Reading an antibody interface on a Schaalia YbjN domain protein

The surface we are covering is mostly helical, with aromatic side chains set among polar and charged ones and a few loops alongside. It belongs to a YbjN domain-containing protein from an unclassified Schaalia, and our binder is an antibody Fv. Every structure and outcome here is a computational prediction, with no assay behind it.

Target sequence: MTETTLHSAPEGKEDPYPVSMSRVKAALAKLEPQPDLSGVADEGGTVQVGERTYSISFFGRRDYLSVRSNWDPDPQSSARSLFRAVNSWNRFRHFPTAYVDRKKDDSFTVVADMVIHCRHGLSDLQLDEEVAHALPCCAQAIDYVQWAYEQMQSDQ

Starting Fv: VH: EVKLEESGGGLVQPGGSMKLSCVASGFIFDIIVVNWVRQSPEKGLDWVAEIGSPMFDYVTHYAESVKGRFTISRDDSKNSVYLQMNNLRPEDTGIYYCTPQEFFKLYWGQGTLVTVSA VL: DVVMTQTPLSLPVSLGDQASISCRSSQSVVTSDGISLLHWFLQKPGQSPKLLIYKASKRDSGVPERFSGSGSGTDFTLKISRVEAEDLGVYFCSQSRHRPITFGGGTKLEIK

Computed backbone of the complex, before any changes:
């Protein structure tokens, strides 16, 4: 009976406990500039921080929290150069993962994806640090790929 | 949290040599390009040299006015960038900034003054 | 080299005024993907330049919202909606679309 999935917050902020979207939103609310969390529902959603949009969601029965950012290059962009730019990020950096994906209309999108393993819970301190770290990491990867793509065009 | 420390400037006679150093912290050195930019009252801000990241095989580029006289180099294990300046001319006088470039963003140190005067 | 022309060279203001600074490039500084590689820096008296705006319109971290950038192609503008004493100094534009990086001659924002 008391084996229910209902959990109370521990007494100390260093004690791990299950991660929920409400805890994720509380961690995001501590960021500066203050994010716009109106797009985040119980299953996840979009977060605005300044002029950047992030996607935040769980997968694997809440074992993993994904923070994503993306860039939609011009439809005329060189696929070869996009793949080279993305690959160069992944070669030099351990995280986030960057990749080129296709949209429904066959145009490209570049995605940076930071995955946080949270199966055994996180303390409030751990969650705050993971969230504060993930968004800038995704932004950095996107900025790098944009810049690297442009450098590869300039060499022509 | 970004810190840049340039050093090595001073007074030098025309035809002389000088080596500038820059220690940069708070950057992921593997992915940044580093420039030297100088500032003088007569010419304003004037790009001098750049050295690429490891991804770009440390390729170097120089302003035409310094080509053959200046050499940029980097030591990533020390987070350091150098500018060797030979055959200095009075028009090389200025404040030299180490300017790490994180993709689209250019950061600036405090600068080191180089005066080339007889 | 791409020539960057700033106007005015000197811009006297009263505190609280709006200020507008123009930067014009001799060539387009826009990539094929529509990214404007035009940047703005502020050099306060006795200090080195500091980044304000990159990619024409994006504020660097910690830059107040009263700073805004706009423009495309060869014609760019930096606006300060309400000038404060800490905004005084020399403003530079710069392009990074074409090698080498080039800078405008500067605009001195000063009290009337």
């Amino acid at each position: 009976m008391t084996e229910t999935t209902l959990h109370s917050a521990p007494e100390g902020k260093e004690d791990p406990y299950p991660v929920s979207m409400s805890r994720v939103k509380a961690a995001l609310a501590k960021l500066e500039p203050q994010p716009d969390l109106s797009g985040v529902a119980d299953e996840g959603g979009t977060v605005q921080v300044g002029e950047r949009t992030y996607s935040i969601s769980f997968f694997g029965r809440r074992d993993y929290l994904s923070v994503r950012s993306n860039w939609d290059p011009d439809p005329q962009s060189s696929a070869r150069s996009l793949f080279r730019a993305v690959n160069s990020w992944n070669r030099f950096r351990h995280f986030p993962t960057a990749y080129v994906d296709r949209k429904k209309d066959d145009s490209f999108t570049v995605v940076a994806d930071m995955v946080i393993h949270c199966r055994h819970g996180l303390s409030d301190l751990q969650l705050d640090e993971e969230v504060a770290h993930a968004l800038p990491c995704c932004a950095q990867a996107i900025d790098y790929v944009q810049w690297a793509y442009e450098q590869m065009q300039s060499d022509q | 949290e970004v810190k840049l420390e340039e050093s090595g400037g001073g007074l030098v006679q025309p035809g002389g040599s000088m080596k500038l150093s820059c220690v940069a912290s708070g950057f992921i050195f593997d992915i940044i390009v580093v420039n030297w930019v100088r500032q003088s009252p007569e010419k304003g801000l004037d790009w001098v040299a750049e050295i690429g990241s490891p991804m770009f095989d440390y390729v170097t580029h120089y302003a035409e006015s310094v080509k053959g006289r200046f050499t940029i180099s980097r030591d990533d294990s020390k987070n350091s960038v150098y500018l060797q300046m030979n055959n200095l001319r009075p028009e090389d006088t200025g404040i030299y900034y180490c300017t790490p470039q994180e993709f689209f963003k250019l950061y600036w140190g405090q600068g080191t003054l180089v005066t080339v005067s007889a | 080299d791409v020539v960057m022309t700033q106007t005015p060279l000197s811009l006297p203001v009263s505190l609280g005024d709006q200020a507008s600074i123009s930067c014009r490039s001799s060539q387009s500084v826009v990539t094929s993907d529509g990214i404007s590689l035009l940047h703005w820096f502020l050099q306060k008296p006795g200090q080195s330049p500091k980044l304000l705006i990159y990619k024409a319109s994006k504020r660097d971290s910690g830059v107040p919202e009263r700073f805004s950038g706009s423009g495309s192609g060869t014609d760019f503008t930096l606006k300060i909606s309400r000038v404060e004493a800490e905004d005084l100094g020399v403003y530079f534009c710069s392009q990074s679309r074409h090698r080498p990086i080039t800078f405008g001659g500067g605009t001195k924002l000063e009290i009337k």

H: and L: mark the antibody's heavy and light chains, each numbered sequentially rather than by an antibody scheme. Residues without a prefix are the target's. Each variant is built on the baseline, the best design so far, and compared with it.

Q: In CDR-H2, H:Phe56 rests on Trp147 and Gln151, while L:Ser57 in CDR-L2 grazes Glu51. Should H:F56Y + L:S57D go into affinity maturation?

A: No; predicted binding falls sharply, and no reliable pose emerges. The new hydroxyl may be hard to accommodate, or the aspartate may repel Glu51, but we cannot separate the two.

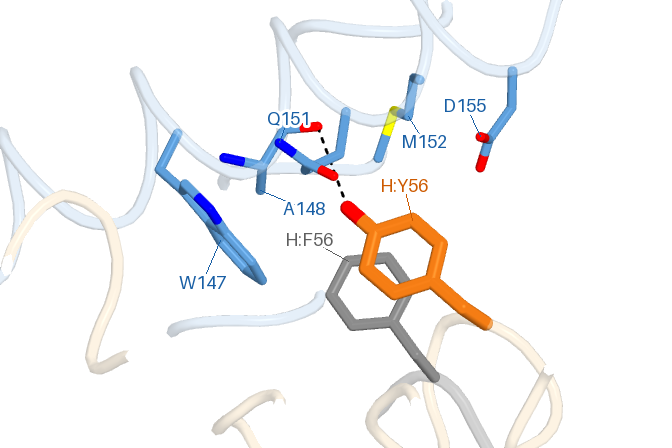
H:F56Y near Trp147, Gln151 and Met152, with the old side chain gray, the new one orange and target residues blue. The close-ups each come from a single predicted structure, whose polar contacts are dashed; the text counts only contacts that most of the models share.

Q: In CDR-L2, L:Lys58 forms a salt bridge with Glu51, and L:Arg59 has no lasting contact. Is complex formation favoured or disfavoured by L:K58R + L:R59I?

A: Neither, by prediction, so the baseline stays. L:Arg58 trades the bridge for packing against the like-charged Arg52, L:Ile59 stays free, and H:Met55 picks up Met152. The bridge may therefore be dispensable.

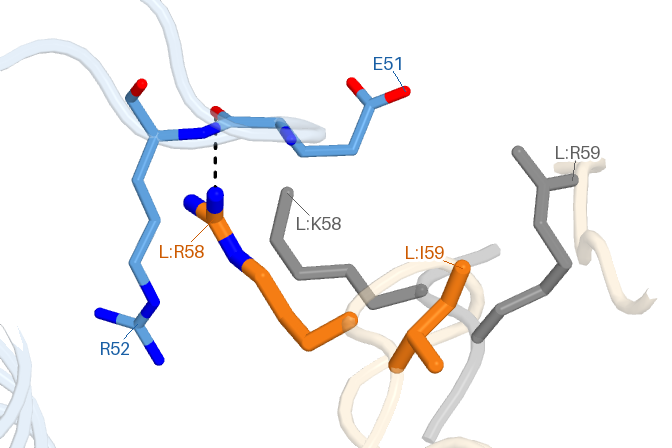
L:K58R + L:R59I beside Glu51 and Arg52.

Q: L:Thr31 in CDR-L1 lies against Glu150. Is the L:T31K variant a poorer binder than the baseline?

A: Yes, it is predicted to be poorer, and its pose is uncertain. Lysine could in principle pair with glutamate, but perhaps it is too long for a spot that compact threonine fits.

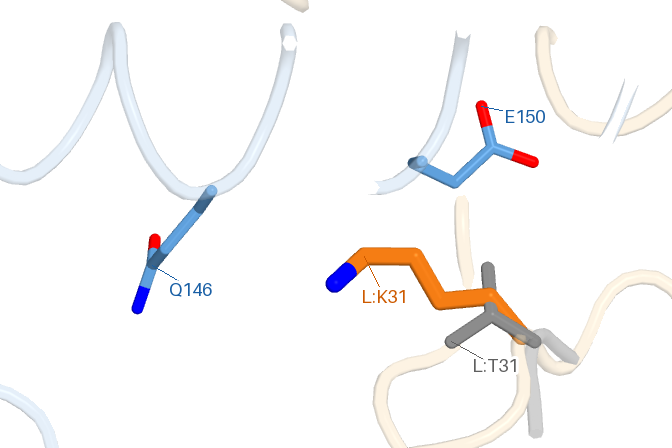
L:T31K near Gln146 and Glu150, with the variant overlaid on the earlier design's pose.

Q: H:Phe104 in CDR-H3 presses on Gln146 and Trp147. Should we take H:F104V into maturation?

A: No; it seems to undermine modelled binding. Valine only brushes Trp147, and a new salt bridge from L:Arg99 to Asp155 does not make up the difference. The broad ring probably covers surface that valine cannot reach.

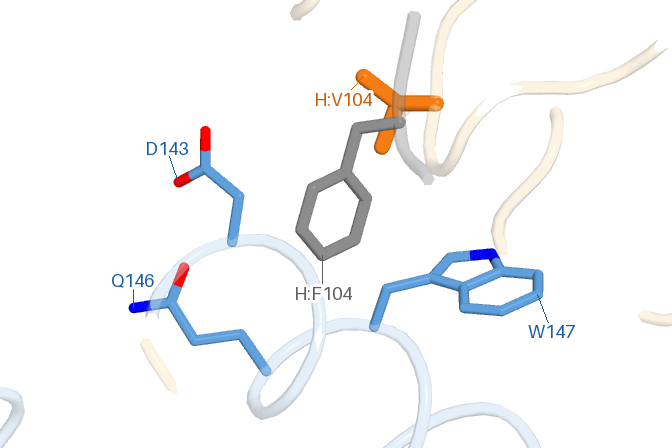
H:F104V beside Asp143, Gln146 and Trp147.

Q: Also in CDR-H3, H:Glu102 hydrogen-bonds to Gln140, near H:Phe104 on Gln146 and Trp147. Does H:E102R + H:F104I favour or disfavour the complex?

A: The prediction strongly disfavours it, leaving no dependable pose. Losing the ring plausibly hurts again, though the charge reversal may contribute too.

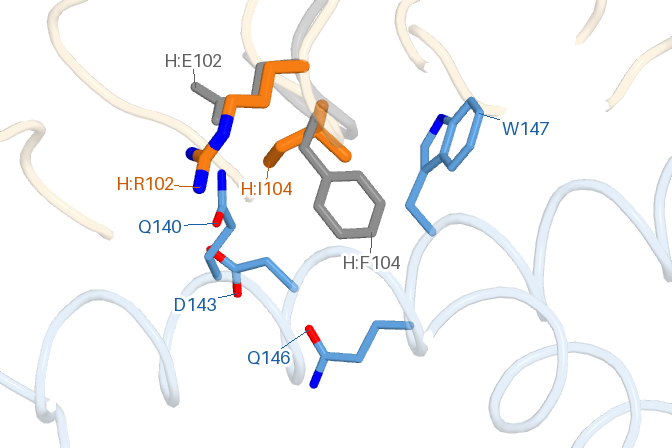
H:E102R + H:F104I near Gln140, Gln146 and Trp147, with the variant overlaid on the earlier design's pose.

Q: L:Arg97 in CDR-L3 makes no persistent contact. Does L:R97L give a poorer binder?

A: No, an equivalent one in the model, and we leave it behind. Leucine just skims Glu150, so this position probably contributes little with either side chain.

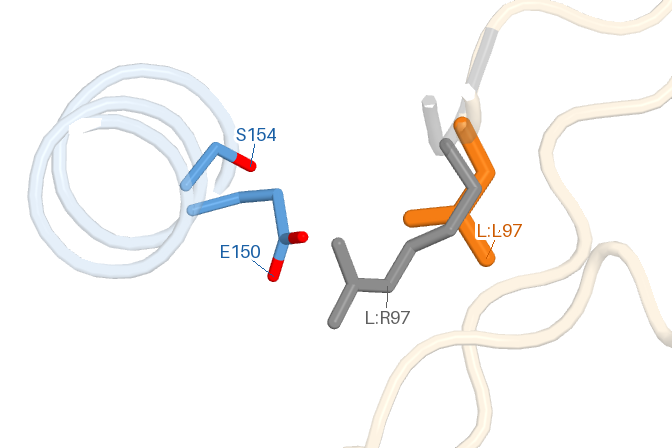
L:R97L near Glu150 and Ser154.

Q: Take H:Glu102, with its hydrogen bond to Gln140, on its own. Should H:E102G go into maturation?

A: Yes; it is predicted to boost binding and becomes the baseline. Glycine gives up that bond and scarcely meets Trp147, but its neighbours rearrange. H:Phe56 and H:Phe103 leave Trp147, the latter losing a backbone hydrogen bond too, while H:Met55 gains Met152 and a backbone hydrogen bond to Arg84. A small, flexible residue may let the loops settle differently.

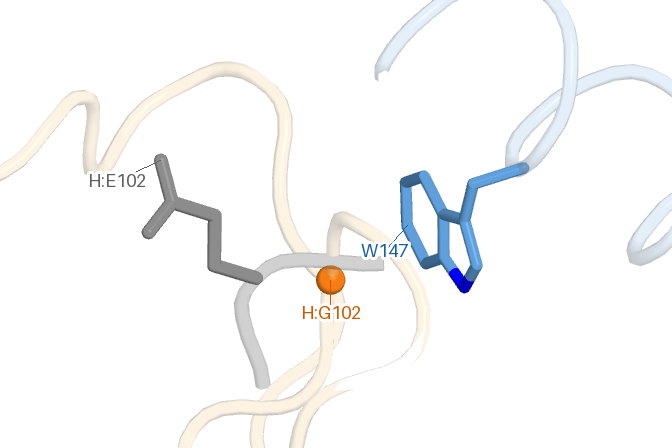
H:E102G near Trp147, with the old binder overlaid on the new pose.

Q: H:Phe56 now rests on Gln151 and Met152. In CDR-L1, L:Asp33 hydrogen-bonds to the backbone of Asp74 and touches Glu150, close to both negative charges. Is complex formation favoured by H:F56A + L:D33R?

A: It is heavily disfavoured in the calculation, with no trustworthy pose. Arginine looks attractive among acids, yet it may break the backbone bond, while alanine removes a packing ring. Either could be responsible.

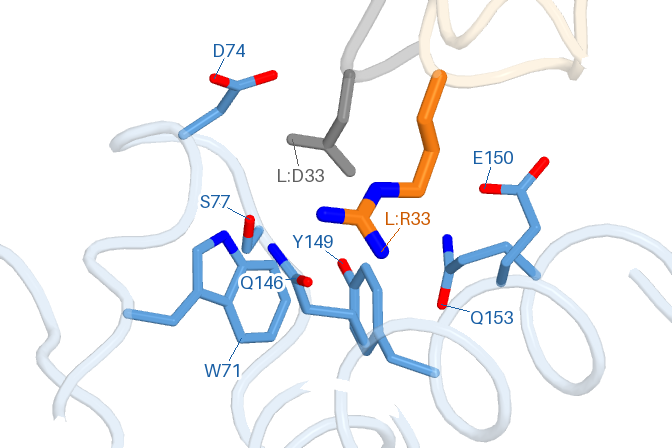
L:D33R with Trp71, Asp74, Ser77 and Glu150.

Q: H:Phe103 sits against Trp89, Gln140, Asp143 and Tyr144, and H:Phe104 against Gln146, Trp147 and Glu150. Is H:F103M + H:F104L a poorer binder than the baseline?

A: Yes, far poorer by prediction, and it cannot be placed with confidence. Both replacements are hydrophobic, which suggests that flat aromatic shape matters at one or both positions.

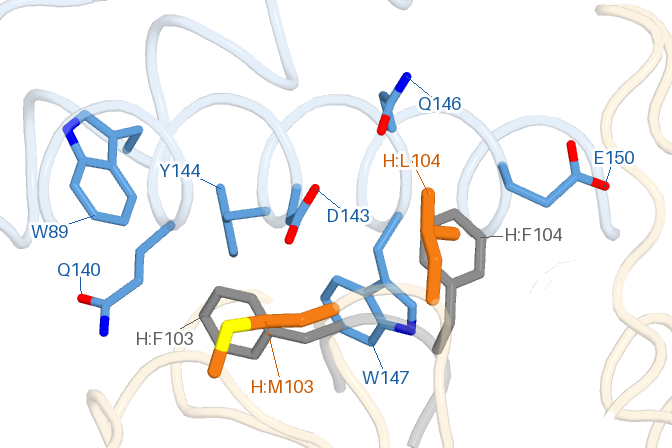
H:F103M + H:F104L among Trp89, Tyr144, Gln146 and Trp147.

Q: H:Val33 in CDR-H1 touches Trp147, as does H:Phe104, which also covers Gln146 and Glu150. Should H:V33L + H:F104Y go forward?

A: No; expected binding drops steeply and the pose is unresolved. Both side chains grow, so crowding around Trp147 is plausible, though neither edit is tested alone.

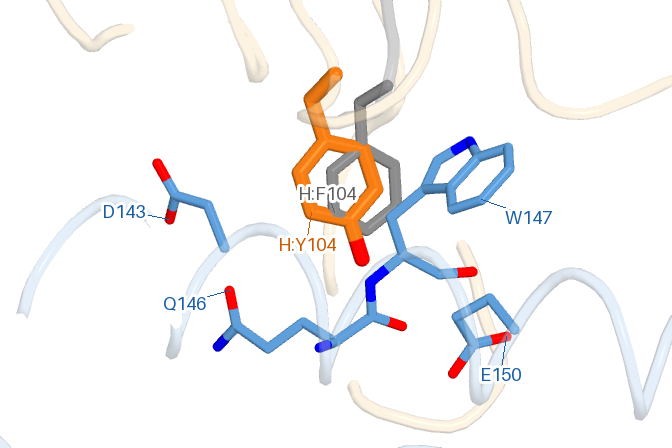
H:F104Y beside Gln146, Trp147 and Glu150.

Q: H:Ile32 in CDR-H1 makes only glancing contact with Trp147. Is the complex favoured or disfavoured by H:I32R?

A: Strongly disfavoured, the model says. Arginine finds no steady partner. H:Ile31 loses Phe92, H:Met55 its bond to Arg84, and H:Phe56 its contact with Met152. H:Phe56 and H:Phe103 return to Trp147, and H:Asp30 gains a salt bridge with Arg93. Isoleucine may be supporting the loop's shape from within.

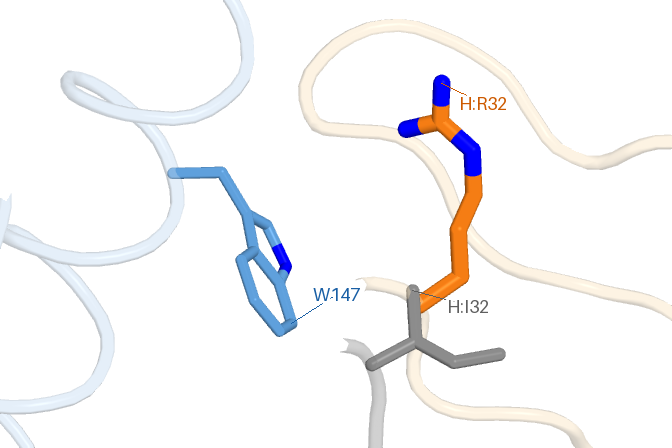
H:I32R near Trp147.

Q: H:Gly102 lies just within reach of Trp147. Is H:G102D a poorer binder?

A: Yes, it is computed to bind less well. Aspartate holds no contact of its own. H:Phe56 and H:Phe103 regain Trp147 and H:Phe104 meets Asp143, but the Arg84 bond and H:Phe56's contact with Met152 vanish. An unpartnered charge may push the loops back toward their starting arrangement.

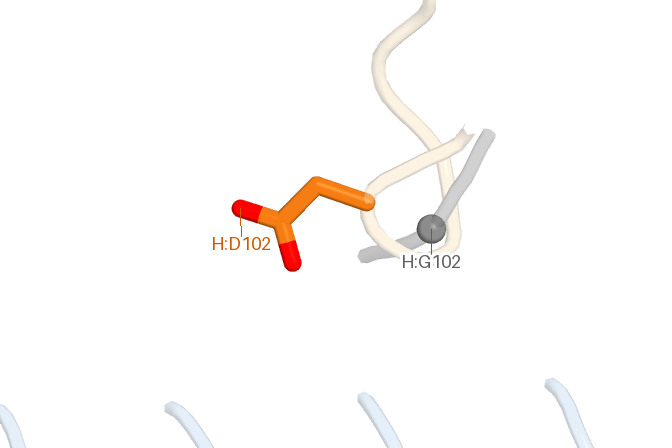
H:G102D, with the old binder overlaid on the new pose and no target residue close enough to draw.

Q: H:Asp30 in CDR-H1 leans on Phe92, while L:Leu37 in CDR-L1 has no stable contact. Should H:D30E + L:L37F go into maturation?

A: Yes; the pair seems to strengthen modelled binding and joins the baseline. H:Glu30 keeps Phe92, and L:Phe37 reaches Glu150. The larger ring may fill a gap, but the gain could come from either edit.

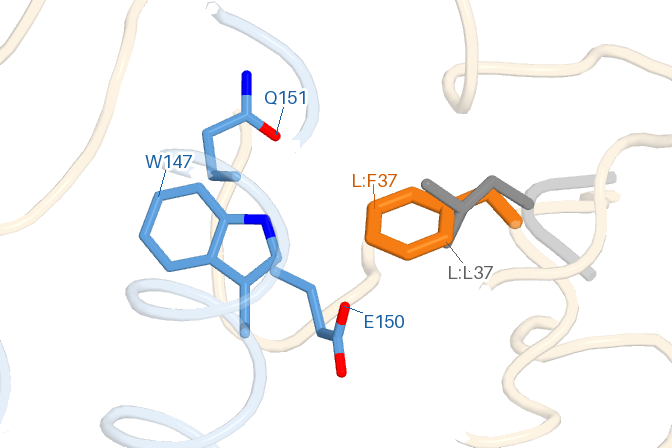
L:L37F near Trp147, Glu150 and Gln151.

Q: H:Ile31 in CDR-H1 contacts Trp89, Phe92 and Tyr144. H:Met55 in CDR-H2 touches Ser88, Ala148 and Met152, with its backbone bond to Arg84. Is complex formation favoured by H:I31L + H:M55L?

A: It is favoured in the prediction, and we carry both edits forward. H:Leu31 adds Arg93 to its predecessor's contacts. H:Leu55 keeps the backbone bond and exchanges Ala148 for packing on Arg84, while L:Phe37 gains Trp147. Reshaping these hydrophobic side chains probably refines the fit, though the credit stays with the pair.

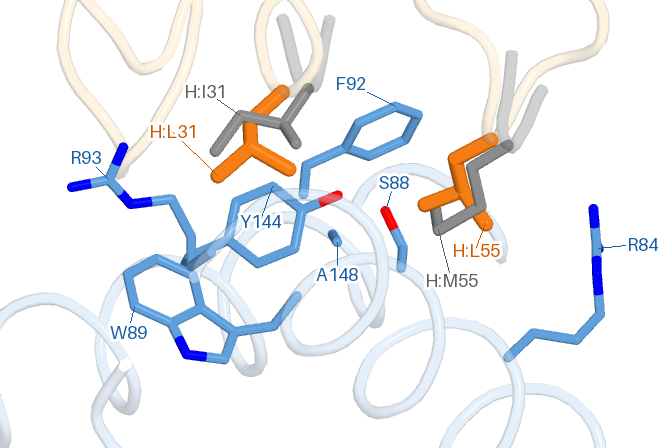
H:I31L + H:M55L among Arg84, Ser88, Trp89, Phe92, Arg93 and Tyr144.

Q: In this baseline, H:Gly102 still only grazes Trp147. Is H:G102E a poorer binder?

A: No, it is predicted to be equivalent, so glycine stays. Glutamate restores the hydrogen bond to Gln140. H:Phe56 and H:Gln101 gain Trp147 and H:Ile28 gains Phe92, while L:Ile35 and L:Asp33 ease away from Glu150. The contacts do not fully explain why glycine's earlier advantage disappears; it apparently depends on the surrounding residues.

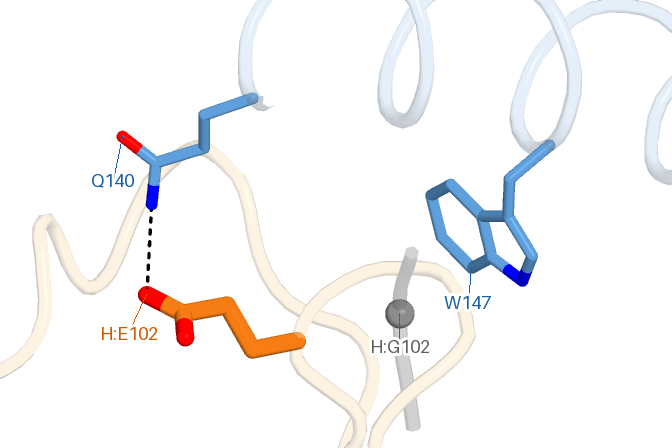
H:G102E beside Gln140 and Trp147.

The best design overall therefore carries H:D30E + H:I31L + H:M55L + H:E102G + L:L37F. It is predicted to bind far better than the start, with a confidently modelled interface.

Final Fv: VH: EVKLEESGGGLVQPGGSMKLSCVASGFIFELIVVNWVRQSPEKGLDWVAEIGSPLFDYVTHYAESVKGRFTISRDDSKNSVYLQMNNLRPEDTGIYYCTPQGFFKLYWGQGTLVTVSA VL: DVVMTQTPLSLPVSLGDQASISCRSSQSVVTSDGISFLHWFLQKPGQSPKLLIYKASKRDSGVPERFSGSGSGTDFTLKISRVEAEDLGVYFCSQSRHRPITFGGGTKLEIK

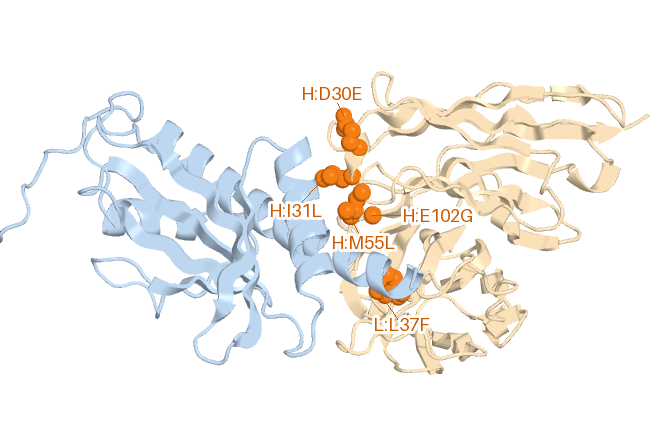
The whole final complex, with the target pale blue, the binder pale orange and side chains that differ from the start as orange spheres.

So what does this target want? The predictions favour aromatic and hydrophobic cover across its helices. H:Phe103 meets Trp89 and Tyr144, H:Phe56 meets Gln151 and Met152, and H:Phe104, H:Val33 and L:Phe37 gather around Trp147. Every variant that replaces one of the three heavy-chain rings fares worse, though only H:Phe104 is tested alone. The favoured paired edits put H:Glu30 and H:Leu31 against Phe92, and H:Leu55 between Arg84 and Met152, where its backbone bond to Arg84 seems worth keeping.

The predictions also favour compact L:Thr31 beside Glu150 and hydrophobic H:Ile32, despite its slight contact. Position H:102 takes glycine or, in the final setting, glutamate, while L:58, L:59 and L:97 tolerate the changes tried. Avoid aspartate at H:102, arginine at H:32 and shrinking H:Phe104, and do not assume that a positive charge helps simply because a target acid lies nearby.